User: Which surface does this 93-residue minibinder cover on its target, a TetR family transcriptional regulator from Actinomycetes?

Target: MASSRDRILDAYEDVLTIEGERYATLEAVATKAGVSKGGLLYHFPSKDRLAEALCERLLALAADDVEEMRRAPDGPARYYIRSSHYAGTPLDRTLVAVSRLQQSGDSHARSVIETVSANWLNLLHETLGDLDVARAVKLIGDGLYYSALHRALGGHATEAQQDNGLLAIIDRITAKSDATQ

Starting binder: DDDDDSDSRKRLLKLIAQQVFFDFFLDIADLAAKTNDPEKKKKYLEVLEELAEVFADAMKKLNGNDGGDDFSDIIDVVEDFFSSLMSIIFSIQ

Predicted starting complex, target first:
């Protein structure tokens, strides 16, 4: 059973993602979470604290993902690409919500997005040994993720899989970097 | 000898950028064709025009031969292109 704090954050993500930041008032979030405004304020005394907590959630979820990526048997590059789809996971939902804060001008959300993006890129760079190749892999994954996200939020079912042809392309982009090791 | 592999990487990255663009463009074109809401239709058509402009600019830069064809330059162009795509897509919502 999710805590009231977690339900409030989940509701905040939903309102940000579906309706946007200017509609994400404390009252709207409390209503979506099924709590009183007083119950919300007990956990988050202001909208700024609510946004801060969401950013903290993103940092934690992304750190966990970096560790999964590091341990991936098929390597971080292939992990990044095959996980670049919108599946509605906690990471997906929180990342999109914080991106909406960033677009509304929240400088802390911008900083957090830059940090998590850099951490994924740094792992690709460590593994691939070539920063430009790492950037290319990340751009491909990010582009595919945003395409899938758009379809999912537009009410279209995503096929959520991608596979052999794309991974073959990634293998070609990365293979020459590793040939000597 | 690595020049062929570098050119292959550039072509593949360009191809991926094109595929991502056409995925967005065709999806939104389909939404524009199917909607009965004149306001949504107008917005989708505006988005299609913006996407086409950003894509044309990116392809012009990617296909230029002004000595800016190294892999790093291609990556910079694609990075700017994807940033612009995301800004446009989020404007729908």
């Amino acid at each position: 059973m999710a805590s009231s704090r977690d339900r409030i954050l989940d509701a905040y993500e939903d309102v940000l993602t579906i309706e946007g930041e200017r509609y994400a008032t404390l009252e709207a979030v409390a209503t979506k979470a099924g709590v009183s405004k007083g119950g919300l304020l007990y956990h988050f005394p202001s909208k700024d604290r609510l946004a801060e907590a969401l950013c903290e959630r993103l940092l934690a979820l992304a750190a966990d993902d970096v560790e999964e990526m590091r341990r991936a048997p098929d390597g971080p590059a292939r992990y990044y690409i095959r996980s670049s789809h919108y599946a509605g996971t906690p990471l997906d939902r929180t990342l999109v919500a914080v991106s909406r804060l960033q677009q509304s001008g929240d400088s802390h959300a911008r900083s957090v997005i830059e940090t998590v993006s850099a951490n994924w890129l740094n792992l690709l760079h460590e593994t691939l040994g070539d920063l430009d190749v790492a950037r290319a892999v990340k751009l491909i994954g990010d582009g595919l993720y945003y395409s899938a996200l758009h379809r999912a939020l537009g009410g279209h079912a995503t096929e959520a899989q991608q596979d052999n042809g794309l991974l073959a392309i990634i293998d070609r982009i990365t293979a020459k970097s590793d040939a000597t090791q | 000898d690595d020049d062929d592999d570098s050119d292959s990487r550039k072509r593949l990255l360009k191809l991926i950028a094109q595929q991502v663009f056409f995925d967005f463009f065709l999806d939104i074109a389909d939404l524009a064709a199917k909607t009965n809401d004149p306001e949504k239709k107008k917005k989708y058509l505006e988005v299609l025009e913006e996407l086409a402009e950003v894509f044309a600019d990116a392809m012009k830069k990617l296909n230029g031969n002004d000595g800016g064809d190294d892999f790093s330059d291609i990556i910079d162009v694609v990075e700017d292109f994807f940033s612009s795509l995301m800004s446009i897509i989020f404007s729908i919502q």

Model: It covers a mostly helical face, running from the target's Asp132 to Arg151 and taking in patches around Arg100 and Ile173. The binder rests its first and third helices there. All structures and outcomes discussed here come from a computational model, so they are plausible but have not been measured.

User: What does M86E do in the binder's third helix?

Model: Predicted affinity stays about the same. Glutamate lies against the target's Tyr146 as methionine does, perhaps because its carbon stem can stand in for the nonpolar chain. The starting design remains the parent sequence, the one each candidate is built on and compared with.

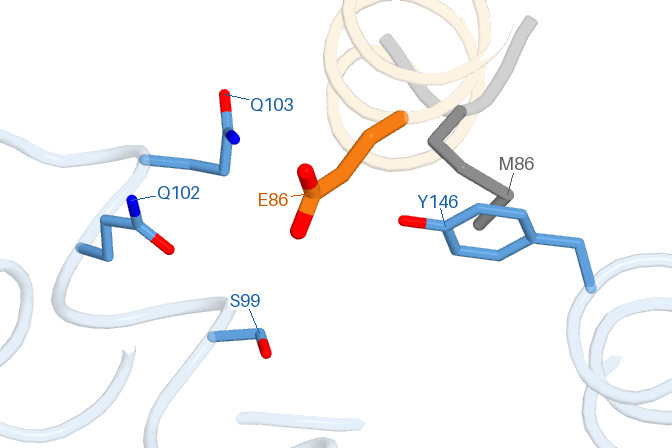
M86E is shown near target Tyr146, with the old side chain gray, the new one orange and target residues blue. Throughout, dashed lines are the polar contacts of just the one model drawn; the discussion ignores those that don't recur across predictions.

User: How about F82Y and F90K together, on the same helix?

Model: This candidate ranks level with the parent sequence and is not kept. Binder Tyr82 retains the contacts with target Leu139 and Gly143, adds backbone hydrogen bonding and reaches Tyr146. Binder Lys90 keeps target Gln103 but loses Arg100 and Leu149. A gain may offset a loss, though the pair cannot establish that.

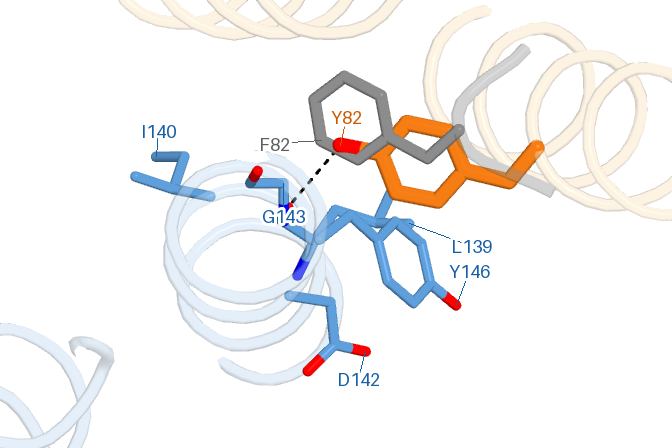
F82Y appears beside target Leu139, Gly143 and Tyr146.

User: And L12Q, in the first helix?

Model: It is expected neither to help nor to hurt. Glutamine meets the target's Ile169 and Ile173 just as leucine does, suggesting that this spot tolerates a polar tip. Leucine stays.

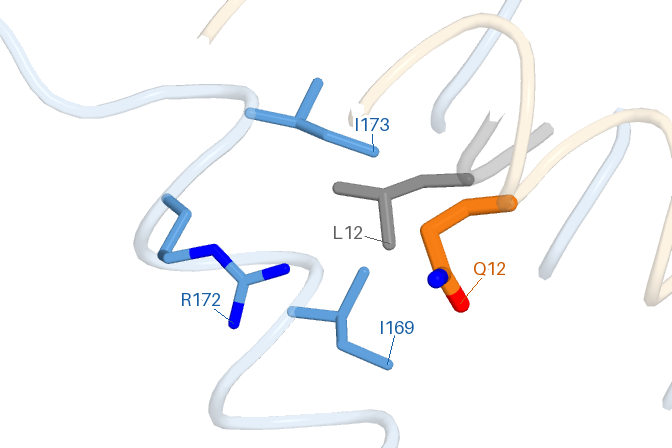
L12Q is drawn with target Ile169, Arg172 and Ile173.

User: What happens with I28V, farther along that helix?

Model: Predicted affinity increases, and this candidate becomes the parent sequence. Isoleucine presses on the target's His150, whereas valine, one carbon smaller, only grazes it. Elsewhere, binder Asp5 gains a salt bridge to target Arg172, binder Gln93 reaches target Arg100, and binder Leu31 leaves target His156. Less bulk may let the helices settle more comfortably.

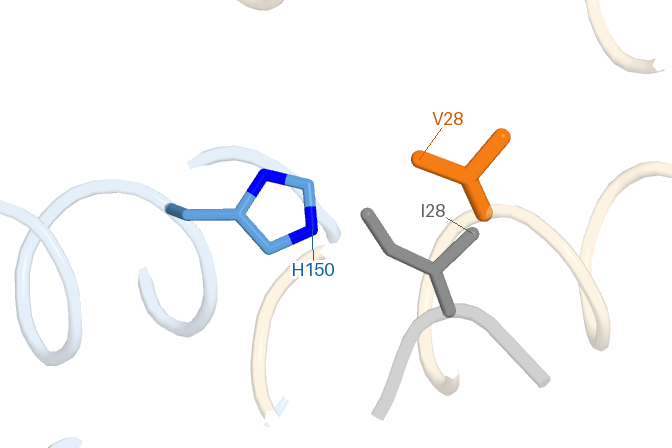
I28V is shown next to target His150.

User: What about the same substitution in the third helix, I75V?

Model: The ranking hardly moves, so isoleucine stays. Binder Ile75 touches target Asp132, Arg135 and Leu139, while valine keeps only Arg135. The binder shifts, however, and new contacts, including a salt bridge from its Asp27 to target Arg151, may compensate.

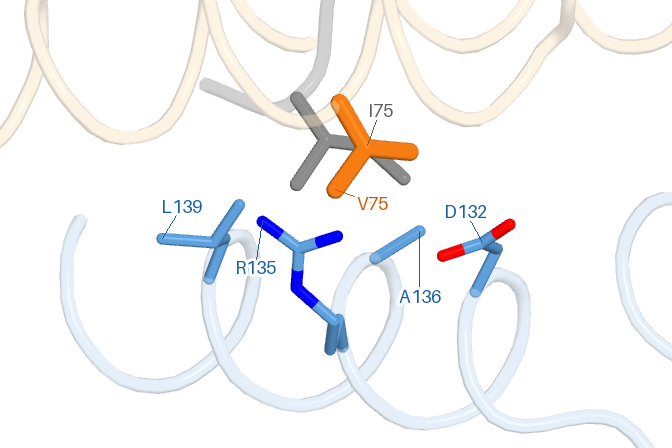
I75V sits among target Asp132, Arg135, Ala136 and Leu139.

User: How does R9Y fare, early in the first helix?

Model: Predicted affinity is essentially unchanged, and the change is dropped. Arginine both leans on the target's Ile173 and hydrogen bonds to its backbone, and tyrosine gives up that bond. A new salt bridge from binder Asp5 to target Lys176 is among the rearrangements that could balance the loss.

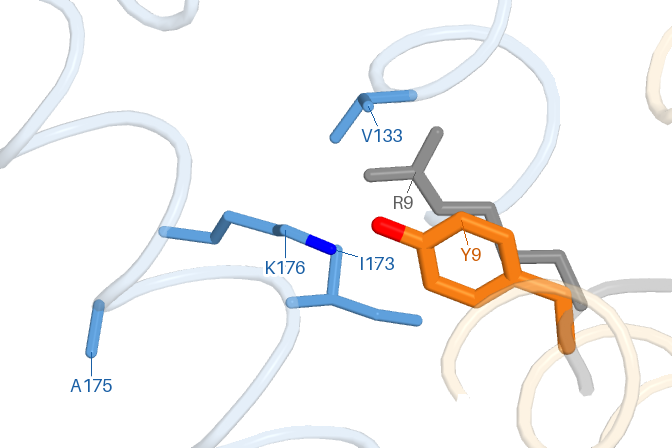
R9Y is pictured near target Ile173, Ala175 and Lys176.

User: What does I75T do?

Model: It ranks lower and is set aside. The binder can no longer be placed reliably, so its new contacts are unknown. Threonine has roughly the shape of the tolerated valine, which suggests that its hydroxyl is the problem where isoleucine lies against target Asp132, Arg135 and Leu139.

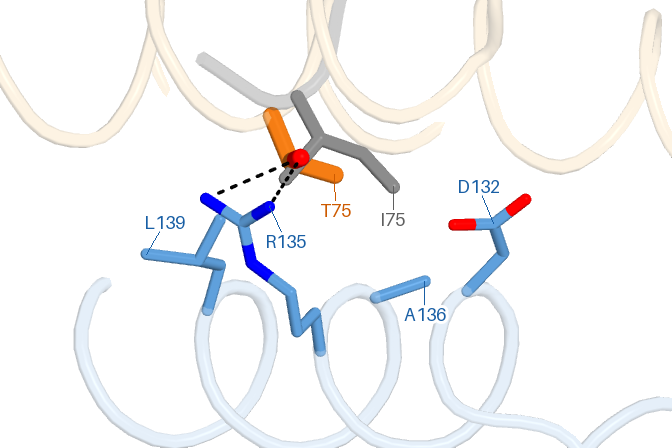
I75T is drawn with target Asp132, Arg135 and Leu139.

User: And D5N with L13K, both in the first helix?

Model: Predicted affinity decreases sharply, and neither change is kept. In the parent sequence, Asp5 pairs with target Arg172, and Leu13 rests on target Ala136 and Ile140. The candidate has no dependable binding geometry. Placing a charge on that nonpolar patch is a plausible cause, but removing the aspartate's charge could contribute.

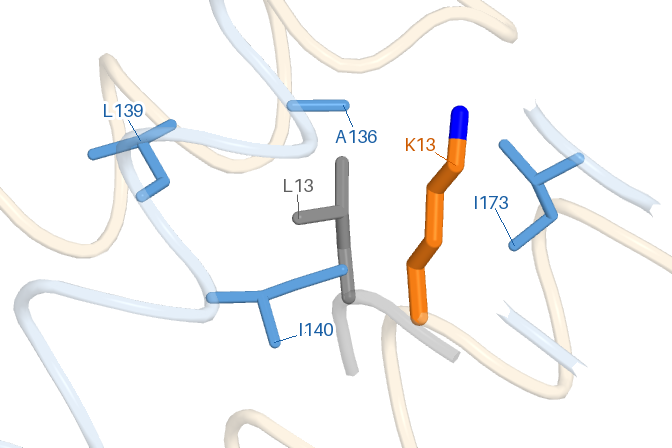
L13K is shown near target Ala136 and Ile140, with the variant laid onto the earlier design's pose.

User: What about M86K together with Q93L, at the binder's C-terminus?

Model: This candidate ranks far higher and becomes the parent sequence. Binder Gln93 touches only target Arg100, while leucine also reaches Leu149, His150 and Leu153, a patch that should suit a hydrophobic side chain. Binder Lys86 keeps the contact with target Tyr146. The pose shifts too, and binder Asp27 forms a salt bridge with target Arg151. The leucine's packing is the most visible difference, but neither change can take the credit alone.

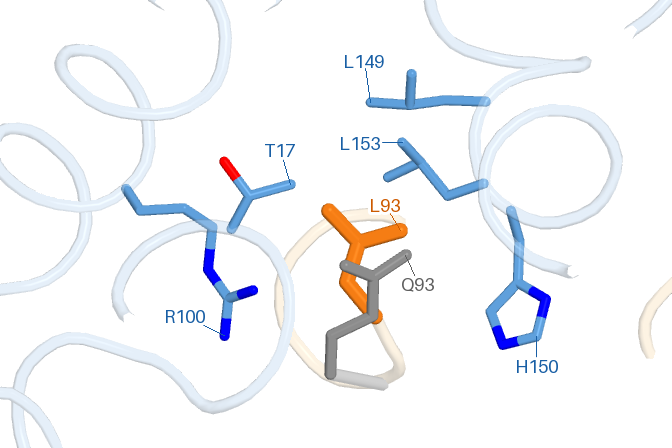
Q93L appears with target Arg100, Leu149, His150 and Leu153, with the old binder laid onto the new pose.

User: How do I16V and K86Q do together?

Model: They are expected to hurt a great deal, so the parent sequence stands. In the first helix, Ile16 spans target Ile140 and Ile169, but valine reaches only Ile140. Binder Gln86 still meets target Tyr146, without lysine's charge. Thinner hydrophobic packing, the missing lysine or both could be responsible.

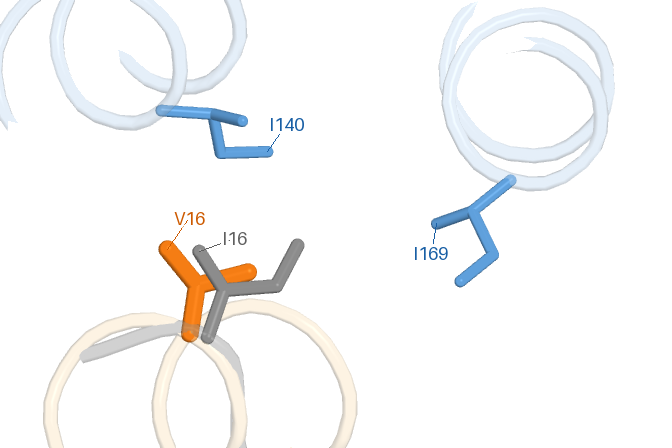
I16V is shown with target Ile140 and Ile169.

User: And K86L by itself?

Model: There is a large decrease in predicted affinity, and lysine stays. Both side chains lie against target Tyr146, so that contact does not explain it, although binder Leu31 and Leu93 lose touch with target His150 and Arg100, respectively. A long chain with a polar end may suit the nearby target glutamines better than branched leucine. Charge alone is a doubtful explanation, since glutamate matches methionine here in the starting design.

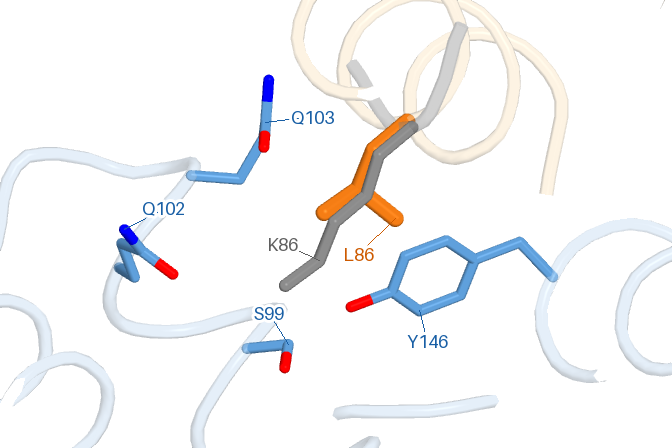
K86L is drawn beside target Gln102, Gln103 and Tyr146.

User: What comes of combining L13Y and F82R?

Model: The candidate ranks far lower and is discarded, with no trustworthy placement on the target. In the parent sequence, Leu13 contacts target Ile140, and Phe82 covers target Leu139 and Gly143. Tyrosine may crowd the first site and arginine may bury a charge at the second, but their effects cannot be separated.

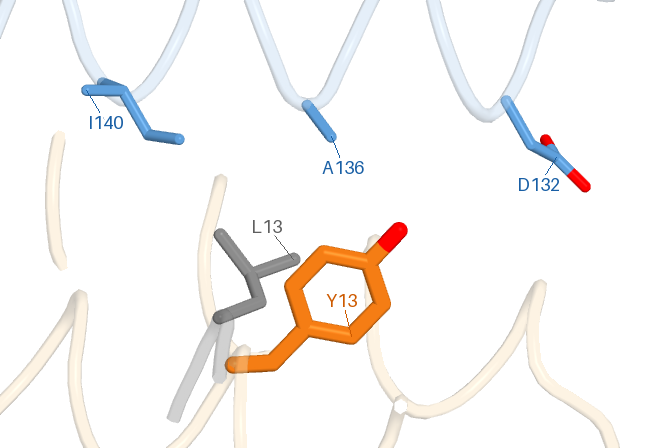
L13Y is pictured with target Asp132, Ala136 and Ile140.

User: What about V20I, in the middle of the first helix?

Model: It is expected to help, and it joins the parent sequence. Valine and isoleucine both contact target Gly143 and Leu144, so no new partner accounts for the gain. Because glycine has no side chain, it may leave a hollow that the extra carbon fills more completely.

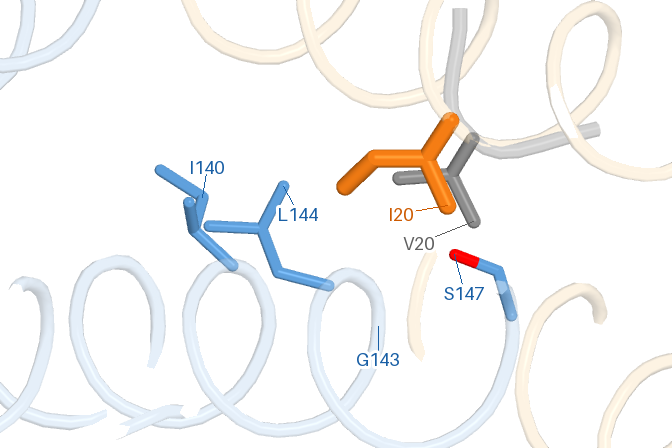
V20I lies near target Gly143, Leu144 and Ser147.

User: How does I75F compare?

Model: Predicted affinity decreases steeply, so isoleucine is retained. The ring keeps the current contacts with target Asp132, Arg135 and Ala136 and adds Leu139. Yet binder Phe71 loses target Val133 and Ala136, and binder Arg9 loses its bond to the backbone of target Ile173. The larger residue seems to gain contact at the expense of other parts of the interface.

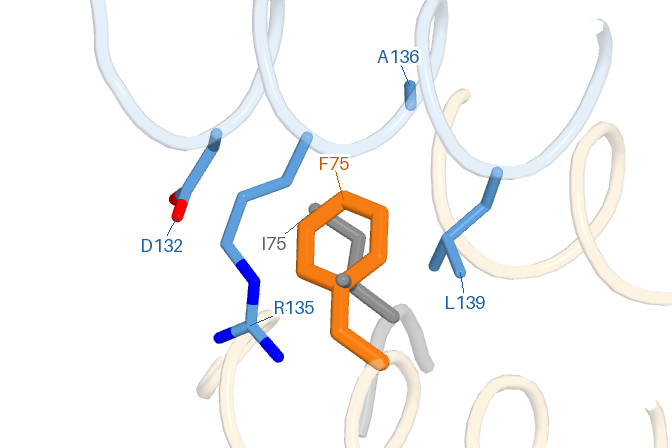
I75F is shown among target Asp132, Arg135, Ala136 and Leu139.

User: And F90W, near the end of the third helix?

Model: It ranks about the same and is not adopted. Like phenylalanine, tryptophan touches target Ser99, Arg100, Gln103 and Tyr146. It adds Leu149, but binder Leu93 loses target Leu153, which may make an even trade.

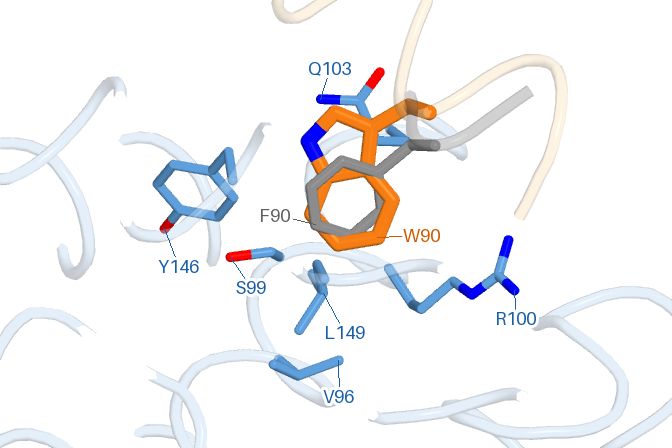
F90W appears with target Arg100, Gln103, Tyr146 and Leu149.

User: What does D5E do?

Model: No real difference is predicted, and aspartate stays. In this parent sequence Asp5 only brushes target Ser177, and glutamate finds no consistent partner, so there seems to be little at stake.

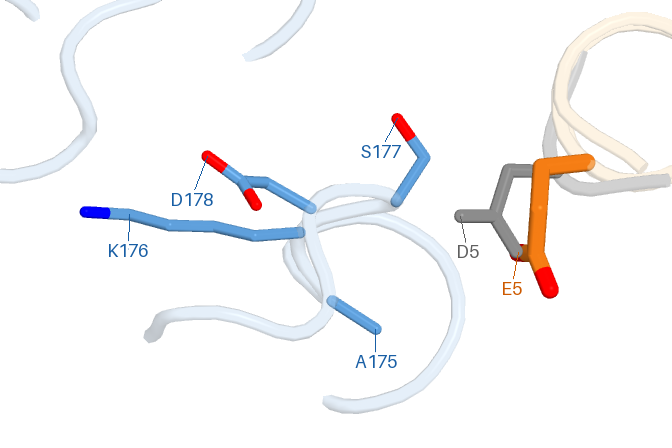
D5E is drawn near target Lys176 and Ser177.

User: How about R9K?

Model: Predicted affinity holds steady. Lysine preserves arginine's hydrogen bonds to the target backbone at Ile173 and Ala175, and also rests against Ile173. Either long donor appears to serve, and arginine remains.

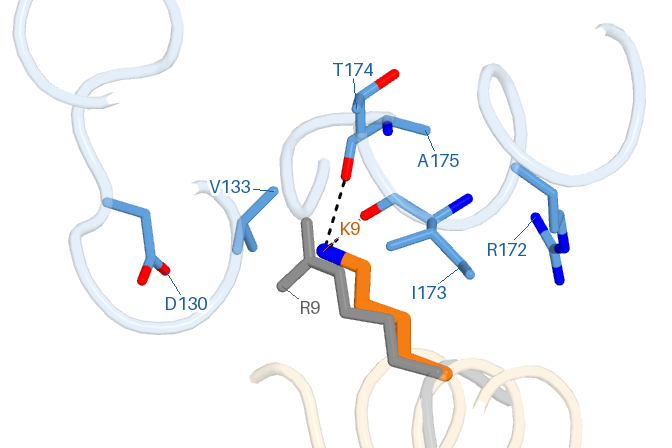
R9K is shown beside target Ile173 and Ala175.

User: And R9K combined with L31D, farther along the first helix?

Model: That candidate ranks lower and is not carried forward. Binder Lys9 behaves as it does alone, which points to L31D. Leucine lies against target His150, whereas aspartate hydrogen bonds to His150 and His156. Meanwhile, binder Phe24 and Ile89 lose target Ser147, and binder Leu93 loses target His150. The new polar bonds apparently do not repay the lost packing.

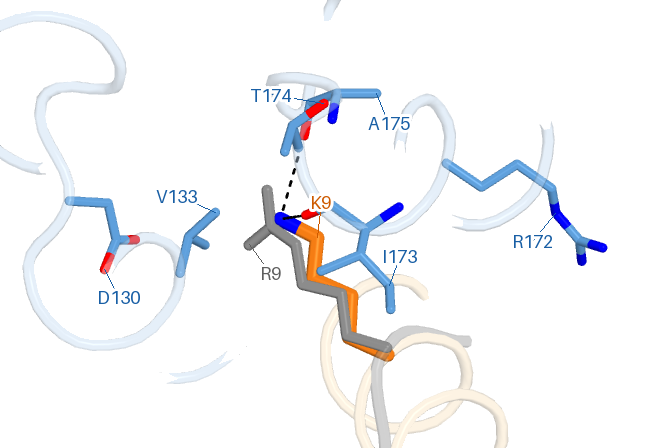
R9K is pictured with target Asp130, Ile173 and Ala175.

User: Which design ranks highest overall?

Model: The one carrying I28V, M86K, Q93L and V20I. It ranks far higher than the start, and its interface is predicted with confidence.

Its sequence is: DDDDDSDSRKRLLKLIAQQIFFDFFLDVADLAAKTNDPEKKKKYLEVLEELAEVFADAMKKLNGNDGGDDFSDIIDVVEDFFSSLKSIIFSIL

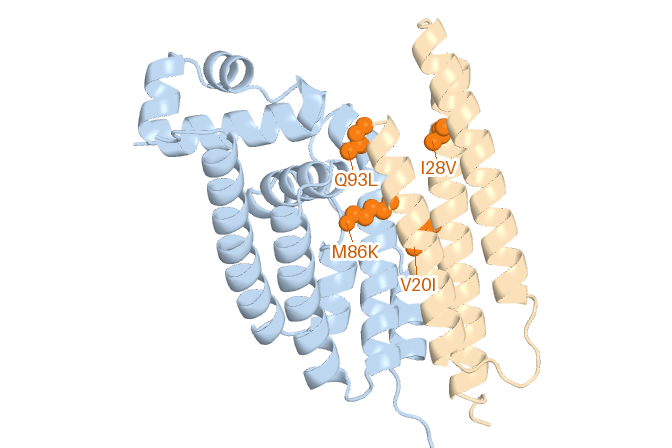
The whole final complex shows the target in pale blue and the binder in pale orange, with side chains that differ from the start as orange spheres.

User: So what does this target want from a binder?

Model: The predictions favor a closely fitted hydrophobic strip along two helices. On the binder's first helix, Leu13 and Ile16 cover target Ile140, and isoleucine is preferred to valine at position 20, over target Gly143 and Leu144. Near target His150, the smaller valine is favored at binder position 28, and leucine over aspartate at 31.

On the third helix, position 75 suits a medium nonpolar residue, isoleucine or valine. Aromatic rings at binder positions 82 and 90 cover the target around Gly143 and Arg100, respectively. Binder Lys86 and Leu93 are favored as a pair, one against target Tyr146 and the other against Leu149, His150 and Leu153. Salt bridges border the strip, from binder Asp27 to target Arg151 and from binder Asp76 and Glu79 to target Arg135. Binder positions 5, 9 and 12 tolerate the single changes tried.

The predictions argue against threonine or phenylalanine at binder position 75 and leucine at 86. Less certainly, because the evidence comes from paired changes, they also discourage charge or extra bulk at 13, a shorter side chain at 16, glutamine at 86 and arginine at 82.